The target is a Rap1a immunity protein domain-containing protein from Rhizobium, and the binder is a nanobody.

Target sequence: MKRPAVLRFVLPLLALFSSTTAHADPAFMTGNKLFEYCQTNRLFVVGYMMGVVDKGLYDSSAADYGLTREPDSRELKVIGTFVRTNRCVPDGATSGQMVDVICKWLNEHPADRHKYGPTLINNAFAEVWPCE

Starting nanobody: QVQLVESGGGSVQAGGSLRLSCAASGVTSYIYELGWFRQAPGKQREFVAAIHLVLDRTYYADSVKGRFTITRDNAKNTMYLQMDSLKPEDTAVYYCNAKRLGLSLRTERYWGQGTQVTVSS

Modelled complex:
């Protein structure tokens, strides 16, 4: 008698939760969400930061390929400077050290947390490792 | 630091073939391009062929396209240049080149010592 009623109520609730978590629309990561993860899920911040770093390597190598083929292109030279940014992370920096820099920076810059993750990561790195 | 060592140079008659090898060692992480340049006596060093490892593309100078083939052994950090239908104009010192990006996103370029290729008519 009680089993059919419990199963009936559980099924609609599970369907609602499954429906709300089944799709993730693409969205830019914000500093607010990234700062929350600094406190609740540091491994997520490592993975996100490594993705941003890897994309930076990809973009820089692609810009160099373009300039190799069109060495006088002013547009590709400008694009190349944007994708490299003003951050000079040393090759010896560990992922843990880099995440410490990001999370400390986010803690100290609450006014900027509405901005997007790649921008804030680059700002954090440029502050402690500027290119000279 | 990246070290590059070329081998396989030598002398051959026109129409012949040679295969150059370039072995990379040292700090080989983040190498994104491996390639060949050449320099004939009295001329500037010129591009020959390259493999862009990140974009997964090969490309060639017009003067060697269809005659030269660049390949890579992923497991050994070794690159090869197969040179077929060689001409006297291909006579030069051939240099292996590597481009590396560190976490600074700045390109570092490395060169081998070069290997002589001589094509006689």
């Amino acid at each position: 008698m009680k089993r059919p009623a419990v199963l009936r109520f559980v099924l609609p609730l599970l369907a609602l939760f499954s429906s709300t978590t089944a799709h993730a629309d693409p969205a830019f990561m914000t500093g607010n969400k990234l700062f929350e993860y600094c406190q609740t899920n540091r491994l997520f911040v490592v993975g996100y930061m490594m993705g941003v770093v890897d994309k930076g390597l990809y973009d820089s190598s692609a810009a160099d390929y373009g300039l190799t083929r069109e060495p006088d292109s002013r547009e590709l030279k400008v694009i190349g400077t944007f994708v490299r940014t003003n951050r000079c992370v040393p090759d010896g920096a560990t992922s843990g050290q880099m995440v410490d820099v990001i999370c400390k920076w986010l803690n100290e810059h609450p006014a900027d947390r509405h901005k997007y993750g790649p921008t804030l990561i680059n700002n954090a790195f440029a502050e402690v490792w500027p290119c000279e | 630091q990246v070290q590059l060592v070329e081998s396989g140079g030598g002398s051959v008659q026109a129409g012949g073939s040679l295969r150059l090898s370039c072995a990379a060692s040292g700090v080989t992480s983040y190498i994104y391009e491996l390639g060949w340049f050449r320099q004939a006596p009295g001329k500037q060093r010129e591009f020959v062929a390259a493999i862009h490892l990140v974009l997964d593309r090969t490309y060639y100078a017009d003067s060697v396209k269809g005659r030269f083939t660049i390949t890579r052994d992923n497991a050994k950090n070794t690159m090869y240049l197969q040179m077929d239908s060689l001409k006297p104009e291909d006579t030069a010192v051939y240099y292996c080149n590597a481009k590396r990006l560190g976490l600074s996103l700045r390109t570092e370029r490395y060169w081998g010592q070069g290997t002589q290729v001589t094509v006689s008519s």

The site combines a helical surface, largely between target V53 and R69, with a loop running from T85 to A93. Numbering is sequential along each chain and follows no antibody scheme. All structures and outcomes here are computed predictions about the interface, not measurements. Each variant applies its swaps to the best design so far and is compared with it.

## Variant 1: Y32→L

How does Y32→L, in CDR1, affect recognition of the target?

Prediction: Recognition suffers greatly. Binder Y32 rests against target S61 and D64 and hydrogen-bonds to D64. With leucine, the complex cannot be modelled reliably. Leucine has neither the flat ring nor the hydroxyl, so it probably makes a poor neighbour for this polar patch. Y32 stays.

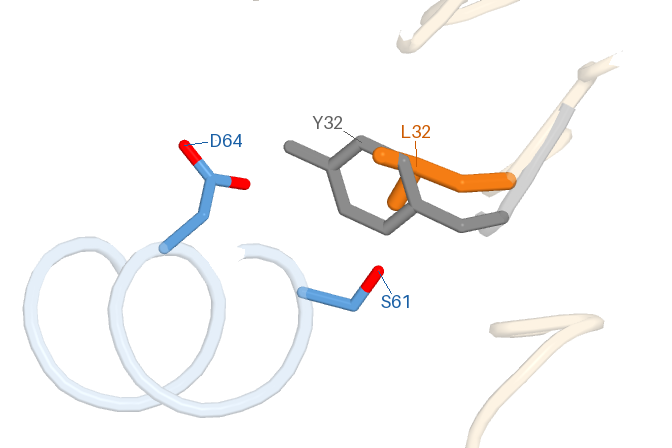
Y32→L beside target S61 and D64, with the old side chain gray, the new one orange and target residues blue. These views use one predicted model apiece and draw its polar contacts as dashes; a bond that most other predictions lack is treated as absent in the text.

## Variant 2: Y59→R and G102→D

Can Y59→R in CDR2, with G102→D in CDR3, be regarded as beneficial?

Prediction: No, the pair is highly detrimental. Binder Y59 lies against target Y65 and T68, while G102 only grazes target L57 and D91. The variant has no dependable binding mode. Losing the aromatic ring could be responsible, as could placing an acid near D91. Neither swap is kept.

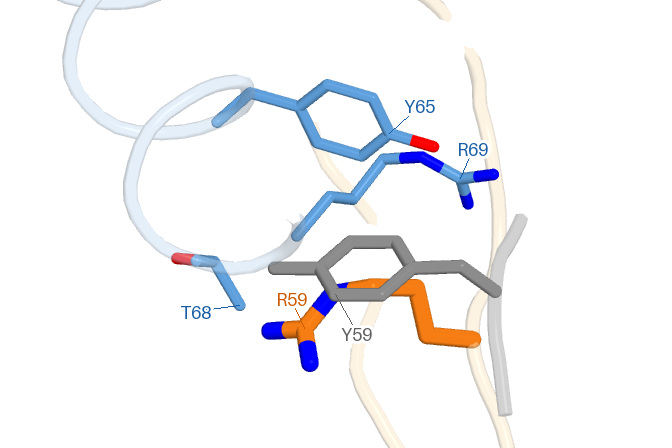
Y59→R with target Y65, T68 and R69.

## Variant 3: K99→H and L105→V

A quick check on K99→H with L105→V, both in CDR3: gain, loss, or wash?

Prediction: A large loss. Binder K99 forms a salt bridge with target D64 and a hydrogen bond with T68, and binder L105 nestles against target G56, L57, R84 and R87. Histidine is shorter than lysine and mostly uncharged, while valine reaches less far than leucine. Either may explain why no convincing complex emerges, and both are dropped.

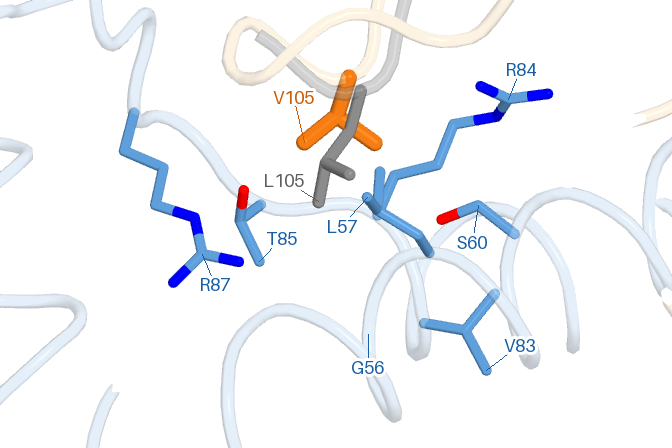
L105→V among target G56, L57, R84 and R87.

## Variant 4: R100→P and L105→Y

What's the likely effect of R100→P with L105→Y?

Prediction: Likely a large loss in binding. Proline removes binder R100's salt bridge to target D91 and constrains the CDR3 backbone. Tyrosine brings a ring and a hydroxyl to the leucine's place by target G56. The nanobody's placement becomes uncertain, so we cannot apportion the blame. The starting design stands.

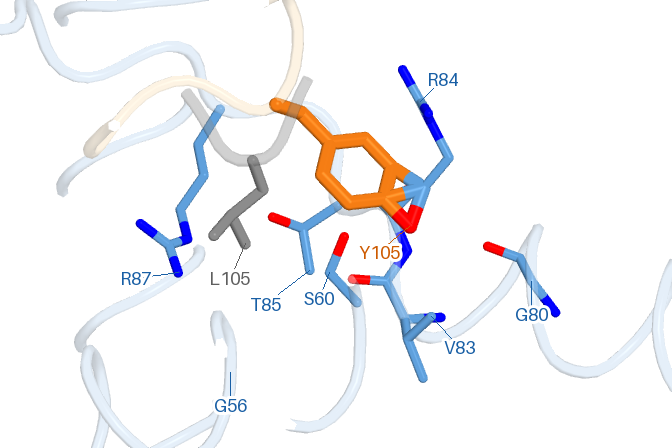
L105→Y near target G56, S60, R84 and R87.

## Variant 5: K99→R and G102→T

How do K99→R and G102→T affect recognition of the target?

Prediction: Recognition suffers badly. No trustworthy arrangement is found, although arginine preserves the positive charge facing target D64. Its broader tip may not fit where lysine does, or the branched threonine may disturb the loop at binder position 102. Both are set aside.

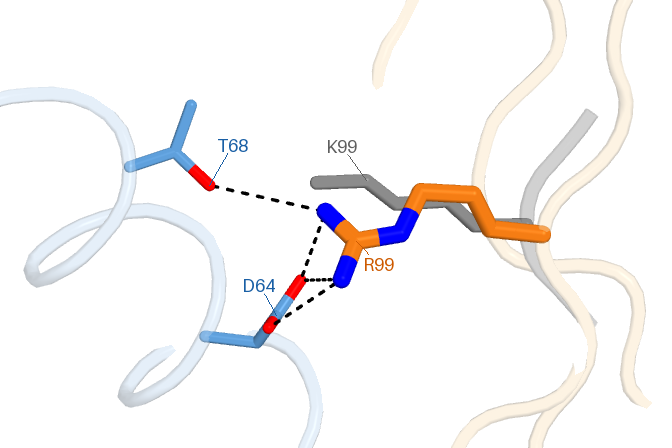
K99→R with target D64 and T68.

## Variant 6: Y30→R

Can Y30→R, in CDR1, be regarded as beneficial for engaging the target?

Prediction: Yes, it is beneficial. Binder Y30 simply leans on target L57. Arginine keeps that contact and adds a salt bridge to target D91, probably the source of the gain: its long stem can pack while its tip pairs with an acid. Elsewhere, binder R57 meets target Y65 and binder Y59 meets target R69, while binder R106 loses a hydrogen bond to the backbone of target T85. This becomes the best design so far.

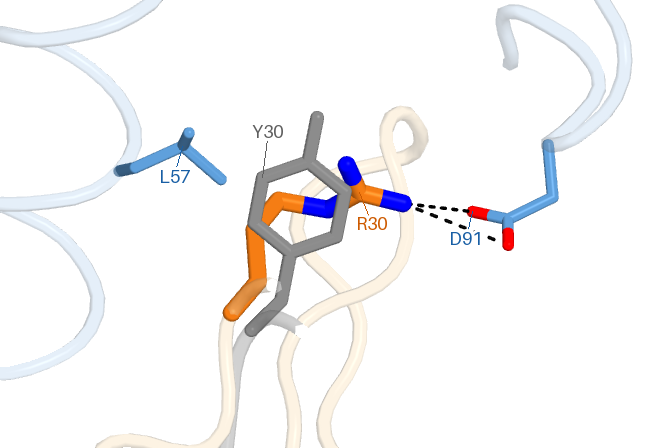
Y30→R with target L57 and D91.

## Variant 7: R57→G and R100→K

R57→G in CDR2, together with R100→K: gain, loss, or wash?

Prediction: A heavy loss. Glycine gives up binder R57's packing on target Y65. Lysine, though still positive, fails to maintain R100's salt bridge to target D91, perhaps for lack of reach. Binder Y59 also leaves target T68 and R69, and binder E108 comes near the like-charged D91. Either swap could contribute, and neither is kept.

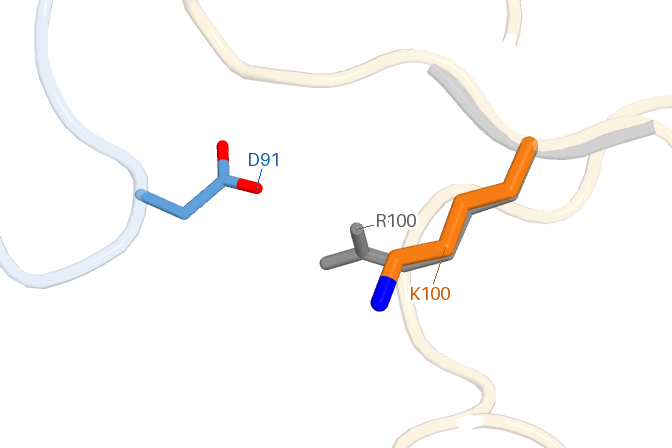
R100→K with target D91.

## Variant 8: R106→Y

What's the likely effect of R106→Y, in CDR3?

Prediction: Likely a loss in binding. Binder R106 packs against target R84 despite their matching charges, and tyrosine keeps the contact without the repulsion. But binder L103 slips off target D91, and binder L105 leaves R84 while gaining a backbone hydrogen bond to target S60. That rearrangement may cost more than relieving the repulsion returns. R106 stays.

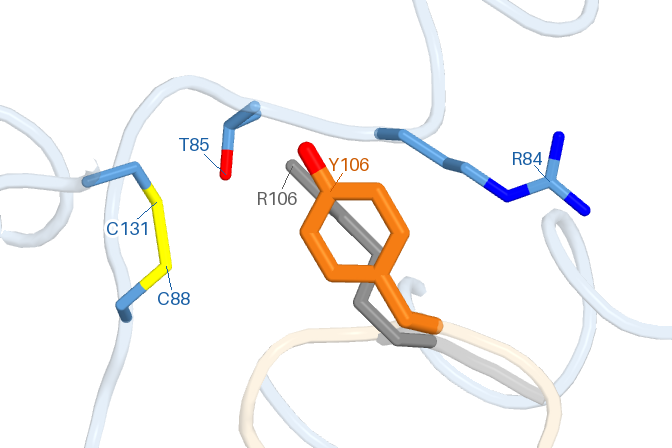
R106→Y near target R84, T85 and C88.

## Variant 9: R100→N and R106→D

How do R100→N and R106→D affect recognition of the target?

Prediction: Recognition suffers severely. An aspartate at binder position 106 could in principle attract target R84, but the short, neutral asparagine cannot replace R100's salt bridge to target D91. With no credible complex to inspect, the two effects cannot be separated. Both arginines remain.

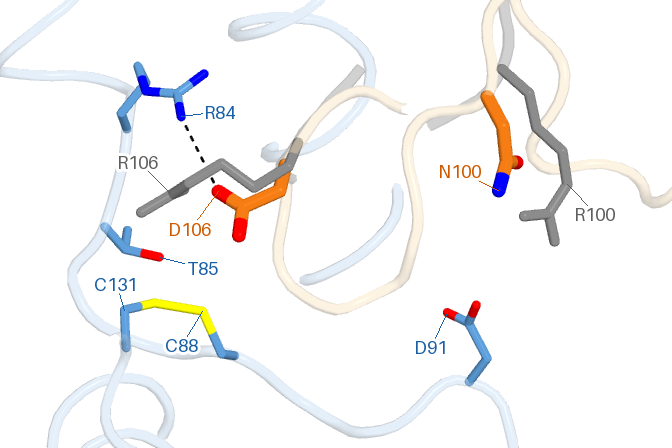
R106→D and R100→N with target R84, T85, C88 and D91.

## Variant 10: L55→T and Y59→M

Can L55→T with Y59→M, both in CDR2, be regarded as beneficial?

Prediction: No, they are strongly detrimental. Binder L55 covers target Y58, A62 and Y65, whereas the smaller, more polar threonine just brushes Y58. Methionine keeps binder Y59's contacts with target Y65 and T68 but loses R69. Thinner packing on this helical face plausibly outweighs binder R106's new hydrogen bonds to the backbone of target R84 and T85. The pair is discarded.

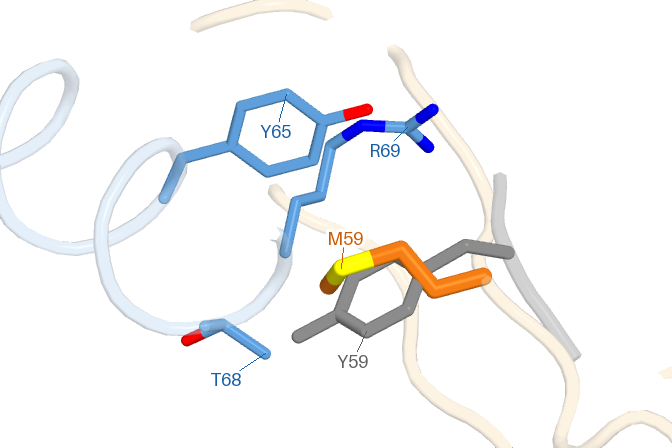
Y59→M with target Y65, T68 and R69.

## Variant 11: K99→N and L105→S

K99→N together with L105→S: gain, loss, or wash?

Prediction: A large loss. Asparagine hardly reaches target D64, and serine only skims target G56 and L57, where leucine packed. Binder R109 takes up a salt bridge with D64, but binder R57 leaves target Y65, binder Y59 leaves target T68, and binder L103 loses its backbone hydrogen bond to target D91. Shortening both side chains seems to loosen the wider interface. Neither is carried forward.

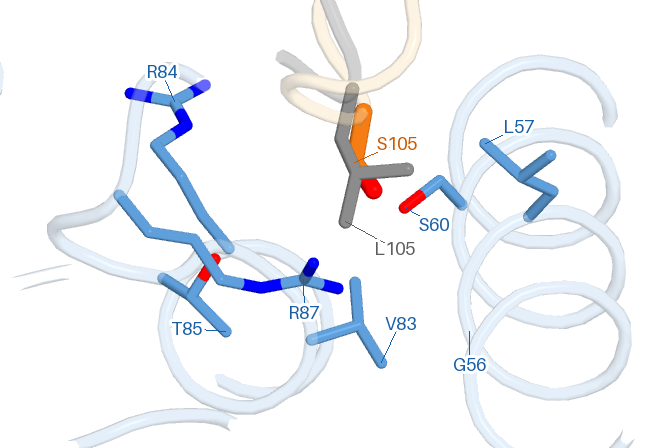
L105→S among target G56, L57, S60 and R87.

## Variant 12: V54→P and S104→N

What's the likely effect of V54→P in CDR2 with S104→N in CDR3?

Prediction: Likely a gain in binding. Proline sits on target Y58 just as valine did, and asparagine on target C88 just as serine did, while binder L105 loses touch with target G56 and R84. These contacts do not explain the gain. Proline may steady CDR2, but neither swap is tested alone. Both join the best design so far.

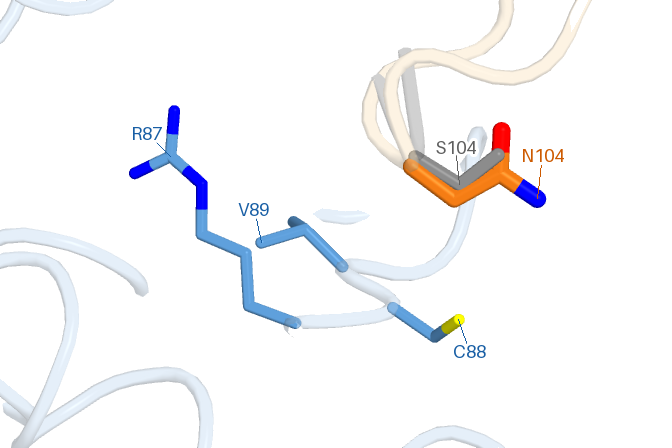
S104→N with target R87, C88 and V89.

## Variant 13: K99→Y and T107→I

How do K99→Y and T107→I, both in CDR3, affect recognition of the target?

Prediction: Recognition suffers greatly. Tyrosine makes no lasting contact in place of binder K99's salt bridge to target D64, and binder Y59 leaves target R69. Isoleucine packs on target D64 and R84, which threonine did not steadily reach, but a hydrocarbon offers those charges no partner. The missing salt bridge is a plausible cause, though not an isolated one. Both swaps are dropped.

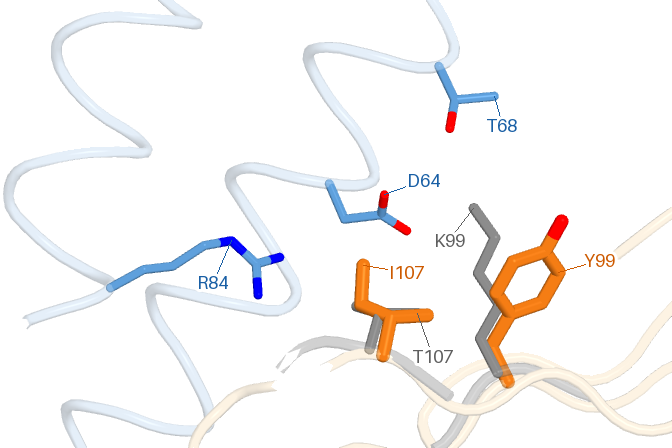
T107→I and K99→Y with target D64, T68 and R84.

## Variant 14: L105→F

Can L105→F be regarded as beneficial for engaging the target?

Prediction: No, it is essentially inconsequential. Binder L105 now packs only on target L57, and the larger phenylalanine extends to G56, T85 and R87 as well. Meanwhile, binder Y59 loses target R69 and binder L101 loses target S60, so the changes may cancel. Leucine stays in the best design so far.

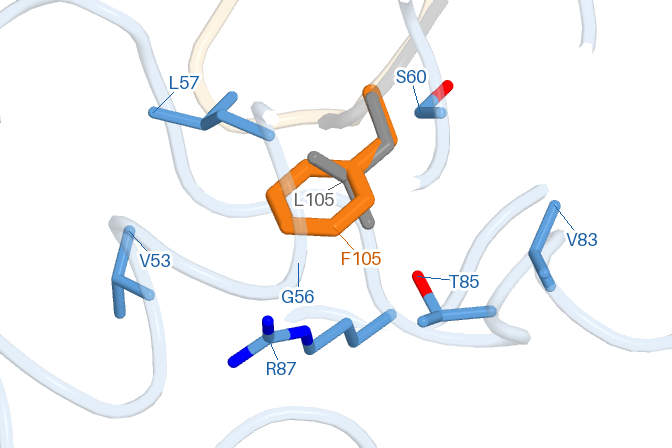
L105→F among target G56, L57, T85 and R87.

## Variant 15: G102→N and L105→F

G102→N together with L105→F: gain, loss, or wash?

Prediction: Gain. Like glycine, N102 only grazes target L57 and D91. But binder F105 now packs on target V53, G56, L57 and T85, and its backbone hydrogen-bonds to S60. Binder N104 gains contact with target R87 and hydrogen bonds to T85 and V89, while binder L103 loses its backbone bond to target D91.

Since L105→F alone changes little, the gain appears to need N102, perhaps because it shapes CDR3 so that its neighbours fit better. Whether N102 would help without F105 is untested. Both are carried forward.

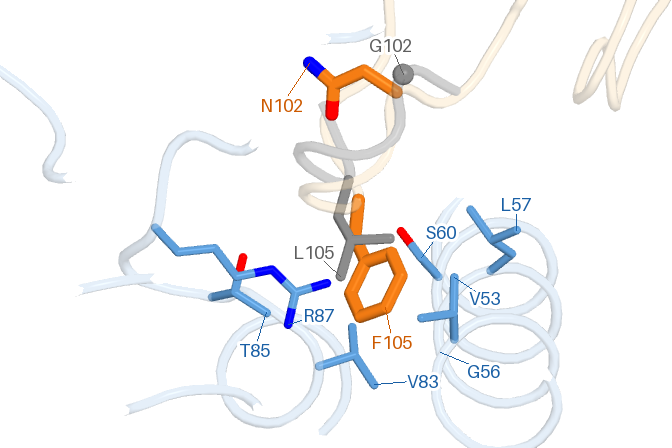
L105→F and G102→N with target V53, G56, L57, S60 and T85.

## Variant 16: R57→I

What's the likely effect of R57→I?

Prediction: Likely no real change in binding. Binder R57 packs on target Y65, and isoleucine does the same. This suggests that the position contributes nonpolar contact and that its charge matters little. R57 is retained.

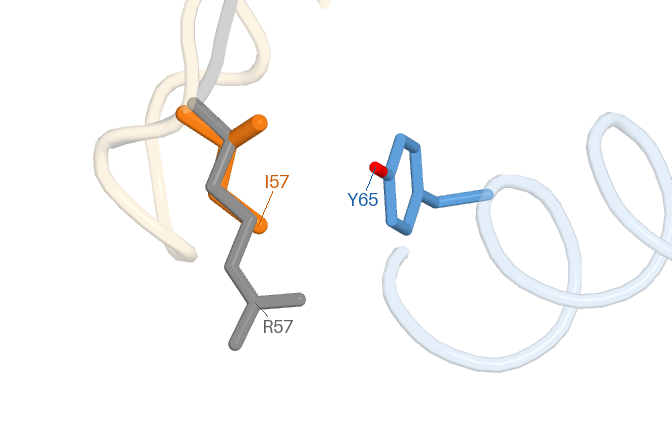
R57→I with target Y65.

## Variant 17: R57→I and N104→L

How do R57→I and N104→L together affect recognition of the target?

Prediction: Recognition suffers badly. The complex can no longer be modelled with confidence, and since R57→I alone is tolerated, suspicion falls on N104→L. Binder N104 packs on target R87, C88 and V89 and hydrogen-bonds to T85, R87 and the backbone of V89. Leucine is similar in size but cannot hydrogen-bond through its side chain, which this loop probably requires. Neither swap is kept.

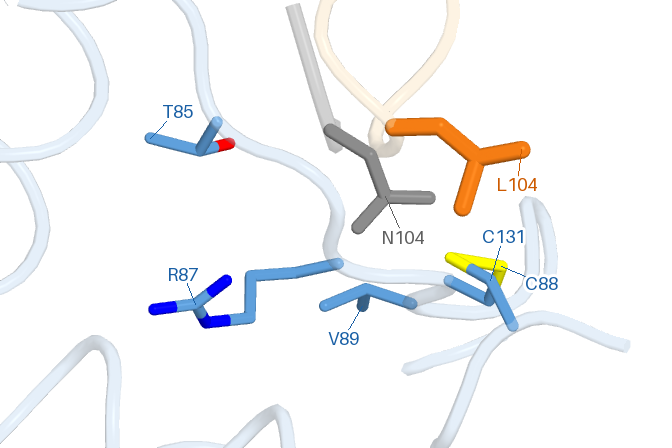
N104→L with target T85, R87, C88 and V89.

## What the target wants from a binder

The best design overall is variant 15, carrying Y30→R, V54→P, G102→N, S104→N and L105→F. Its interface is confidently modelled, and it is predicted to bind far better than the starting nanobody.

Final nanobody: QVQLVESGGGSVQAGGSLRLSCAASGVTSRIYELGWFRQAPGKQREFVAAIHLPLDRTYYADSVKGRFTITRDNAKNTMYLQMDSLKPEDTAVYYCNAKRLNLNFRTERYWGQGTQVTVSS

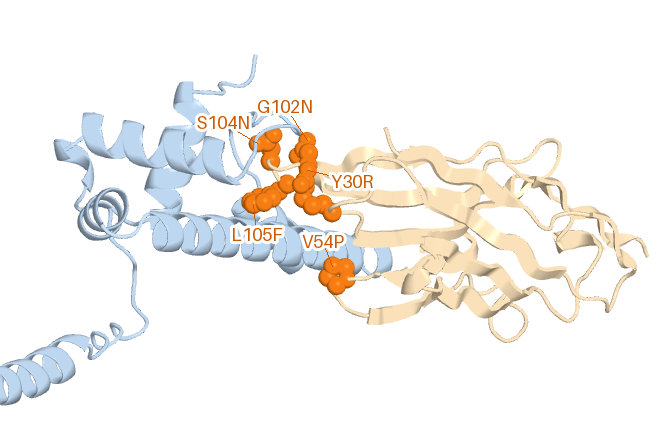
The final complex, with the target pale blue, the binder pale orange and side chains that differ from the start as orange spheres.

The predictions favor well-placed partners for the target's acids: binder R30 and R100 for D91, and binder K99 and the hydrogen-bonding Y32 for D64. Every variant that replaces K99 or R100 fares much worse, even when charge is conserved, although each also carries a second swap.

On the target's helical surface, the predictions favor nonpolar and aromatic packing. Binder P54 meets target Y58, binder H52, L55 and Y59 gather around target Y65, and binder L101 and F105 cover target L57. Binder position 57 accepts arginine or isoleucine. Along the target loop from T85 to V89, the preference is for a hydrogen-bonding asparagine at binder position 104, in a CDR3 that also carries N102 and F105.

The predictions argue against leucine at binder positions 32 and 104 and tyrosine at 106. Less certainly, since those swaps come in pairs, they also discourage smaller side chains at 55 and 105, losing the ring at 59, and aspartate or threonine at 102.